# Shaping a helical minibinder for an Arc family protein

The target is an Arc family DNA-binding protein from a Chloroflexota bacterium: MTIQAIRLNLPDNLLRRLTETAEATQQSVDDVLLQTIRAGLPPNLERVPQRFHADLRWLNRLDDDTLRRVAASELDADKTVEYETLLEQNQRAQLTGDQNVRLNVLREEADLMMFRRAYAFALLKWRGNPNSESVVP

The starting binder has 65 residues: MLSIEEIDDLMEILFEMAIELYESRKKSGKDDKKPTFYFERMAKKMNKMFDLIQFLEEKERERER

Co-folded model of the target and the binder:
């Protein structure tokens, strides 16, 4: 892990706001600055498999009520039962070629659903931060 | 009882949990259903807490009118 140093020329009013915030919250100015920078950046998708990025980025466009519905969404009950059945058969090496293809499809859907729900929560957290309103695509 | 700040922290933790669960399955090569089930239980609890908070806020706005 590499730590990089940078020098910032801050306008006096911004430095004053950072200093006042640090005093009010009993934090260092550096901590408040890092906190503010992290809050102003959208959730990081680097560790999410790239094949899911387009679907997750689409969520960035949704309003908060729709994001809450995504966060509450679940994989269809019939697909869940089918996925569990195929997983059991796979453990016994009893899948046909067609069933193996179907298992892979369901695995991808389950993974995408998990990431969609988790990303929706992360977006709701990010949007609840006052600093996020200043981030323009 | 969790504060609003603790709930916000859990939202971010849930995203990290999803990443770690995916990576763990990829590393092990096993389709273990337990970690995904645990994630879904936590997500459901978070949704219920959001619903309760929204309901209480709606009732408070009605009382202020």
């Amino acid at each position: 892990m590499t730590i990089q140093a940078i020098r910032l020329n801050l306008p006096d009013n911004l430095l004053r706001r950072l200093t006042e915030t640090a005093e009010a919250t009993q934090q260092s100015v550096d901590d408040v600055l890092l906190q503010t920078i992290r809050a102003g950046l959208p959730p990081n998708l680097e560790r999410v498999p790239q094949r899911f990025h387009a679907d997750l980025r689409w969520l960035n466009r949704l309003d908060d009520d729709t994001l809450r519905r995504v966060a509450a969404s679940e994989l269809d009950a019939d697909k869940t039962v089918e996925y569990e059945t195929l997983l059991e058969q796979n453990q016994r090496a009893q899948l046909t070629g067609d069933q193996n293809v179907r298992l892979n499809v369901l695995r991808e859907e389950a993974d995408l659903m998990m990431f969609r729900r988790a990303y929706a929560f992360a977006l709701l957290k990010w949007r609840g931060n006052p600093n996020s309103e200043s981030v323009v695509p | 009882m969790l504060s609003i700040e603790e709930i916000d922290d859990l939202m971010e933790i849930l995203f990290e949990m999803a990443i770690e669960l995916y990576e763990s399955r990829k590393k092990s090569g096993k389709d273990d259903k337990k970690p995904t089930f645990y994630f879904e239980r936590m997500a459901k609890k978070m949704n219920k807490m959001f619903d309760l908070i929204q309901f209480l806020e709606e009732k408070e706005r009605e009382r202020e009118r």

The site is mostly helical. The target's Met114, Phe115, Ala118 and Phe121 form a hydrophobic patch, bordered by its charged Arg47, Arg107, Asp111, Arg117 and Lys125. The binder lays two helices across it, and each round mutates the running best, the leading binder so far. All structures and outcomes come from computer predictions of the interface, not from measurements.

## The second helix and the hydrophobic patch

Q: Binder Gln54 hydrogen-bonds to target Arg68. What does Gln54Ile do?

A: Computed binding goes down, and the binder has no reliable placement. Isoleucine cannot make that hydrogen bond, which may account for the loss. Glutamine stays.

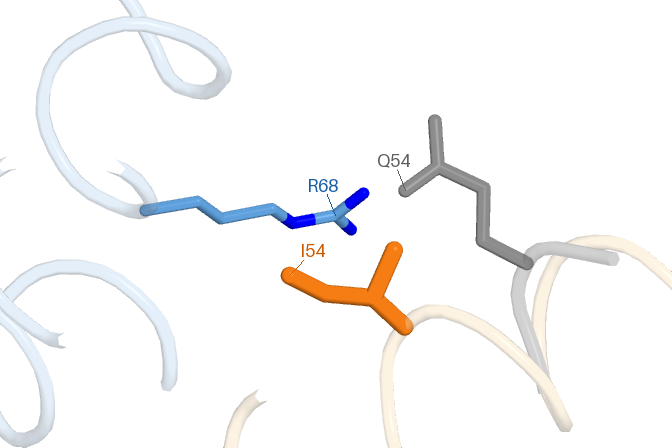
Gln54Ile is overlaid on the earlier pose, with the old side chain gray, the new one orange and target Arg68 blue. Throughout, dashed lines are the polar contacts of just the one model drawn; the text goes by what most predictions agree on, which may be fewer bonds.

Q: Binder Ala43 just grazes target Arg117 and Phe121. How does Ala43Pro fare?

A: It lowers computed binding and is dropped. The pose becomes uncertain, perhaps because proline lacks the backbone NH that a regular helix needs.

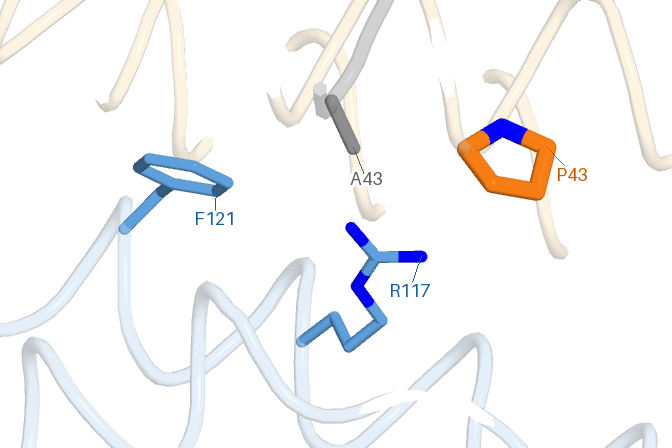
Ala43Pro is overlaid on the earlier pose beside target Arg117 and Phe121.

Q: On the binder's first helix, Ala18 rests against target Met114 and Phe115. What follows from Ala18Met?

A: Computed binding falls sharply, and no dependable pose emerges. The space probably fits a methyl group but not a long side chain, so alanine remains.

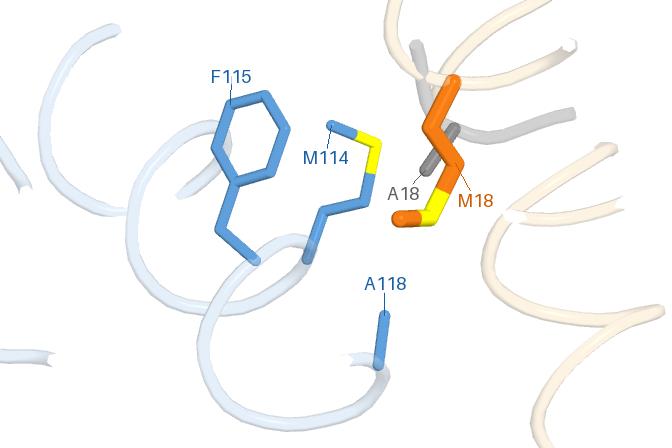
Ala18Met is shown with target Met114, Phe115 and Ala118.

Q: One turn along, binder Leu21 also leans on target Met114. What about Leu21Gln?

A: Computed binding holds about level, and leucine is retained. Glutamine only brushes Met114, but contacts shift elsewhere and may compensate, including a new salt bridge from binder Lys34 to target Glu84.

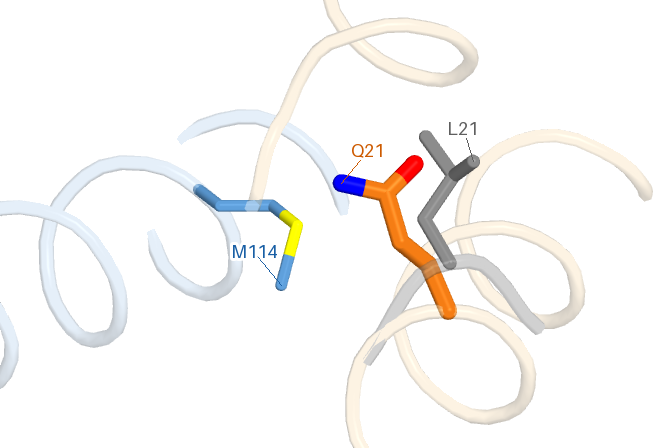
Leu21Gln appears beside target Met114.

Q: Back on the second helix, binder Met46 lies against target Phe121. What does Met46Phe bring?

A: Computed binding drops, so methionine stays. The placement is unreliable; a rigid ring may fit less easily here than a flexible chain.

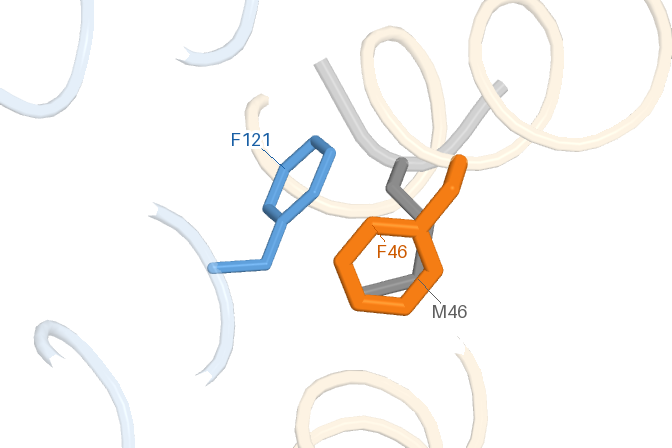
Met46Phe is drawn with target Phe121.

Q: Binder Ala43 still makes only glancing contact with target Arg117 and Phe121. What happens with Ala43Ile?

A: Computed binding goes up, and this becomes the running best. Isoleucine packs against both residues, and binder Glu40 gains a salt bridge to target Arg117, although binder Lys44 loses its bridge to target Glu74. Unlike proline, isoleucine probably fills the gap while preserving the helix.

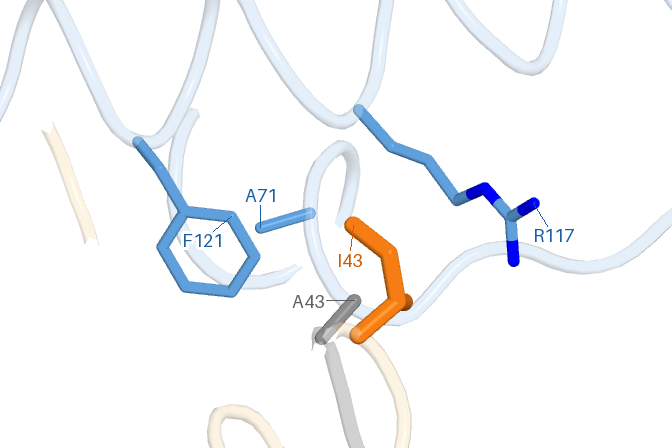
Ala43Ile sits among target Ala71, Arg117 and Phe121.

## Around the target's Asn44 and Arg68

Q: Binder Phe15, on the first helix, nestles among target Pro43, Val48, Ala118, Tyr119 and Ala122. What is the effect of Phe15Tyr?

A: Computed binding is essentially unchanged, as is the running best. Tyrosine keeps those contacts and hydrogen-bonds to the backbone of target Asn44. Binder Glu12 gains a salt bridge to target Lys125, while binder Ile19 loses contact with target Val48, so gains and losses may cancel.

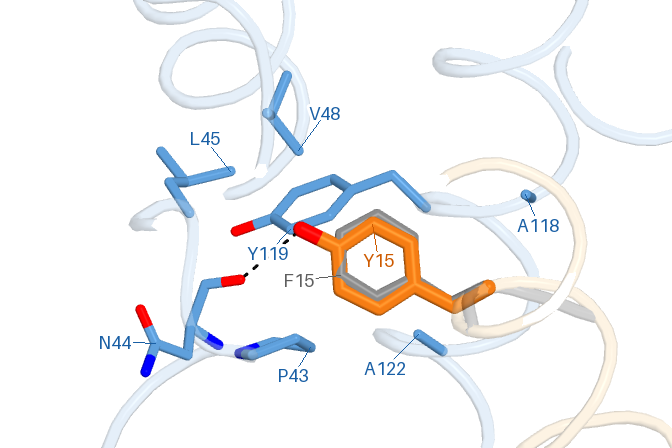
Phe15Tyr is shown with target residues including Pro43, Asn44, Val48 and Tyr119.

Q: On the second helix, binder Asn47 hydrogen-bonds to the backbone of target Ala71 and Ala72, binder Phe50 meets target Arg68 and Phe121, and binder Leu56 has no lasting contact. How does Asn47Gln + Phe50Met + Leu56Glu turn out?

A: Computed binding goes down, and the set is discarded. Gln47 still touches Ala72 but loses the hydrogen bonds, Met50 keeps only Phe121, and Glu56 finds no steady partner. The lost bonds are a plausible cause, though no mutation is tested alone.

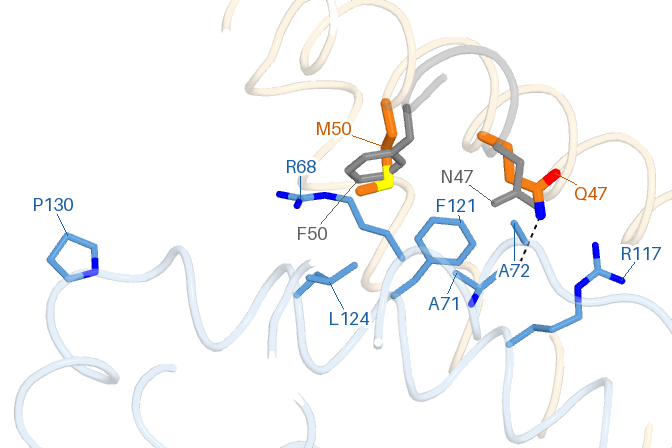
Asn47Gln and Phe50Met appear with target residues including Arg68, Ala71, Ala72 and Phe121.

Q: Binder Asp8, early in the first helix, skims target Lys125 and Pro130, while binder Phe15 and Phe50 sit as before. What comes of Asp8Leu + Phe15Tyr + Phe50Met?

A: Computed binding rises, and all three enter the running best. Leu8 lies along target Lys125, which also pairs with binder Glu12. Tyr15 again bonds to target Asn44, and Met50 rests on target Arg68. Leucine may suit the hydrocarbon stem of lysine, and Phe15Tyr alone is neutral, but the credit belongs to the combination.

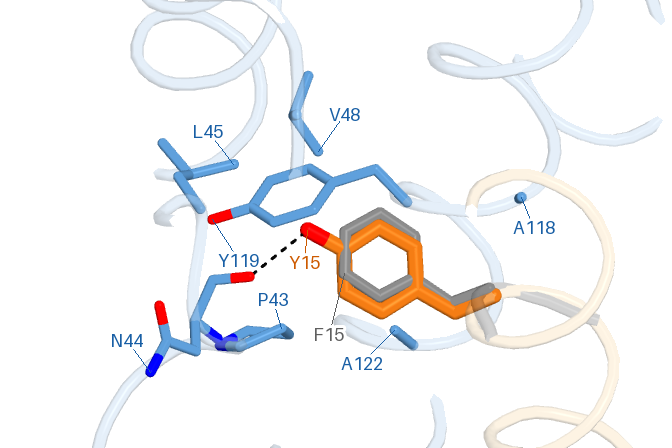
Phe15Tyr is drawn amid target residues including Asn44, Ala118, Tyr119 and Ala122.

## The central patch and its charged rim

Q: Binder Met46 still contacts target Phe121. With its neighbours at 43 and 50 changed, what does Met46Phe do now?

A: Computed binding goes down steeply, and methionine is again kept. The ring reaches Phe121, but binder Met11 loses its contact with target Lys125. The extra bulk may disturb nearby packing.

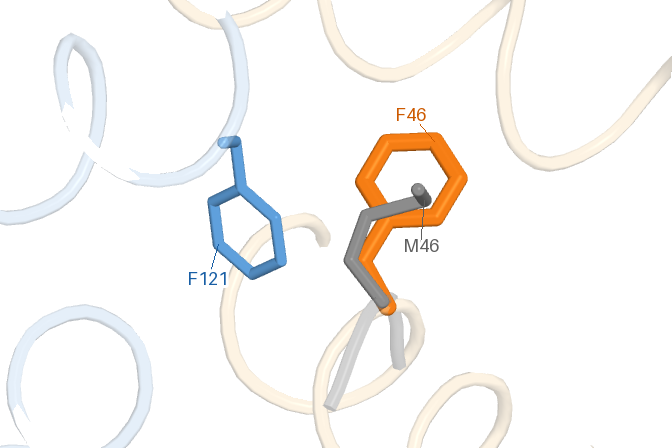
Met46Phe is seen next to target Phe121.

Q: On the first helix, binder Arg25 forms a salt bridge with target Asp111 and lies against the like-charged target Arg107. Which way does Arg25Val go?

A: It brings a large fall in computed binding, so arginine stays. Valine makes no lasting target contact. The salt bridge and long-chain packing apparently outweigh any repulsion between the arginines.

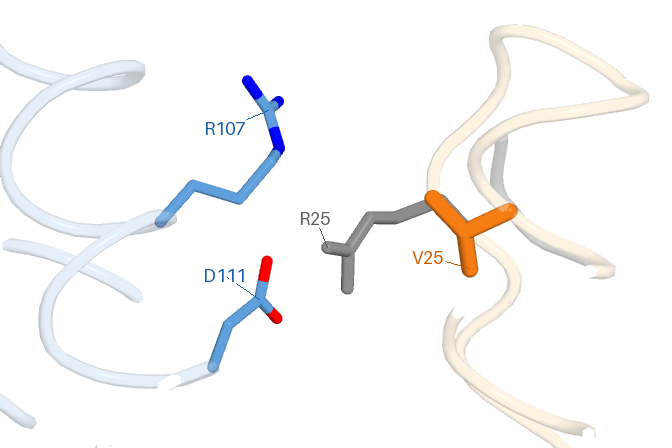
Arg25Val is shown with target Arg107 and Asp111.

Q: Binder Glu40, on the second helix, pairs with target Arg117. What happens with Glu40Met?

A: Computed binding drops far, and glutamate is retained. Methionine packs against Arg117 but is uncharged, which suggests that contact alone cannot replace this salt bridge.

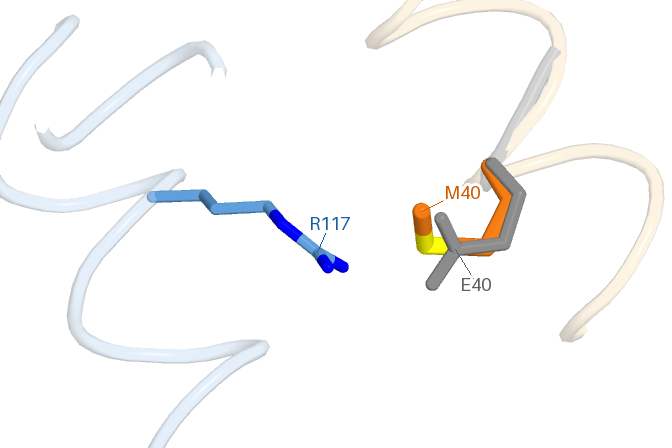
Glu40Met appears beside target Arg117.

Q: Next door, binder Phe39 covers target Met114 and Ala118. How does Phe39Val fare?

A: Computed binding falls heavily, and the mutation is dropped. No trustworthy pose results; valine is probably too short to span the patch.

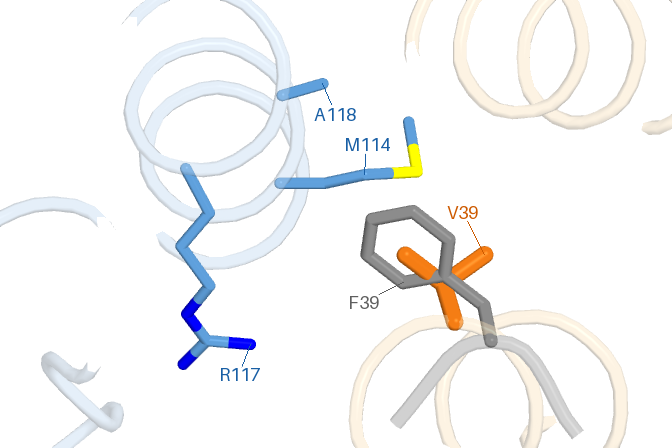
Phe39Val is drawn with target Met114, Arg117 and Ala118.

Q: Binder Ile19, on the first helix, touches target Arg47. On the second, binder Lys33 pairs with target Glu88, and binder Lys44 grazes target Glu74. What does Ile19Ala + Lys33Arg + Lys44Ala do?

A: Computed binding goes down greatly, and none is kept. The pose is too uncertain to read. Lost packing at position 19 could contribute, but the effects cannot be separated.

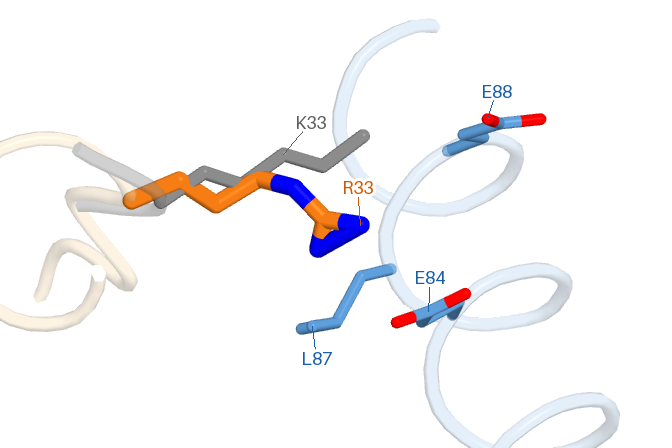
Lys33Arg is shown near target Glu84, Leu87 and Glu88.

Q: Binder Phe39 remains on target Met114 and Ala118. What about Phe39Leu?

A: Computed binding sinks a long way, so phenylalanine stays. Leucine holds Met114 but loses Ala118, and binder Ala18, Leu21 and Ile43 lose contact with target Phe115, Met114 and Phe121, respectively. Together with the valine result, this suggests that the large ring helps seat both helices.

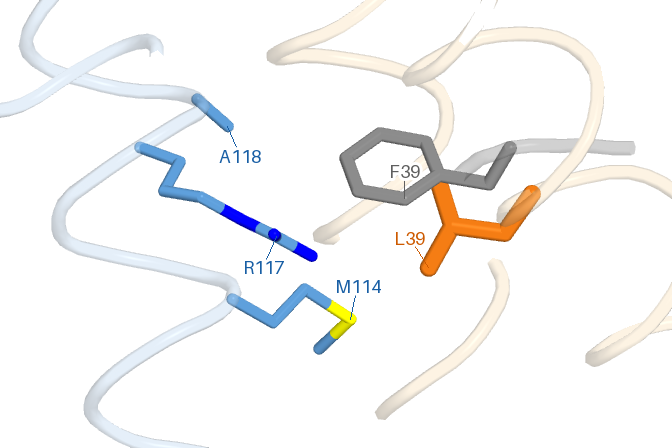
Phe39Leu appears with target Met114, Arg117 and Ala118.

Q: Binder Glu20, on the first helix, scarcely reaches target Arg47. What follows from Glu20Ser?

A: Computed binding goes up, giving a new running best. Serine also only brushes Arg47, while distant binder Ile4 gains contacts with target Pro130, Ser132 and Val136. The local contacts do not explain the gain.

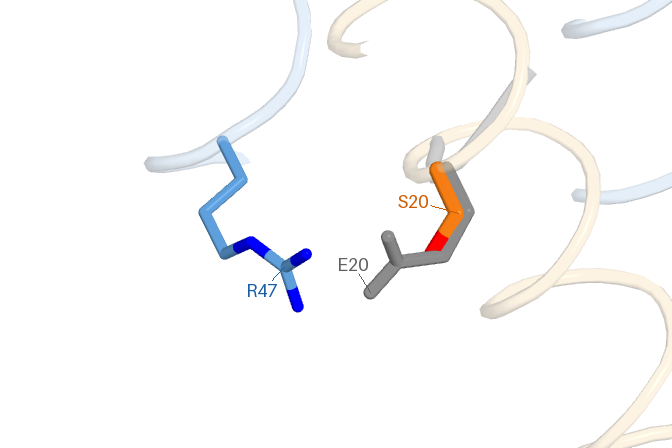
Glu20Ser is seen beside target Arg47.

## The whole interface

The overall best design carries Asp8Leu + Phe15Tyr + Glu20Ser + Ala43Ile + Phe50Met. Its computed binding is far above that of the starting binder, and its interface is predicted with confidence.

Its sequence is: MLSIEEILDLMEILYEMAISLYESRKKSGKDDKKPTFYFERMIKKMNKMMDLIQFLEEKERERER

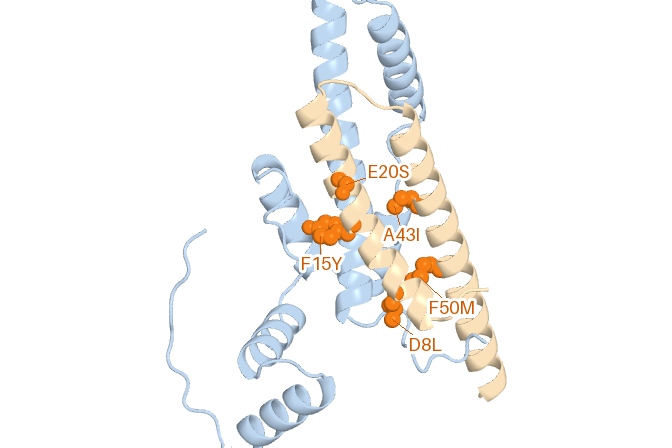
The final complex shows the target in pale blue and the binder in pale orange, with side chains that differ from the start as orange spheres.

The predictions favor a closely fitted hydrophobic centre over the target's Met114, Phe115, Ala118 and Phe121. On the binder, that means small Ala18, aromatic Phe39, space-filling Ile43 and flexible Met46. Either phenylalanine or tyrosine serves at 15. Leu8, Tyr15 and Met50 are favored as a group, and Ser20 for reasons that remain unclear.

Around that centre, they favor matched polar partners: binder Arg25 with target Asp111, binder Glu40 with target Arg117 and, less certainly, binder Asn47 with the target backbone. Glutamine is also preferred to isoleucine at binder position 54, at least in the starting design. They argue against giving the binder proline at 43, extra bulk at 18 or 46, a smaller side chain at 39, or hydrophobic replacements for the charges at 25 and 40.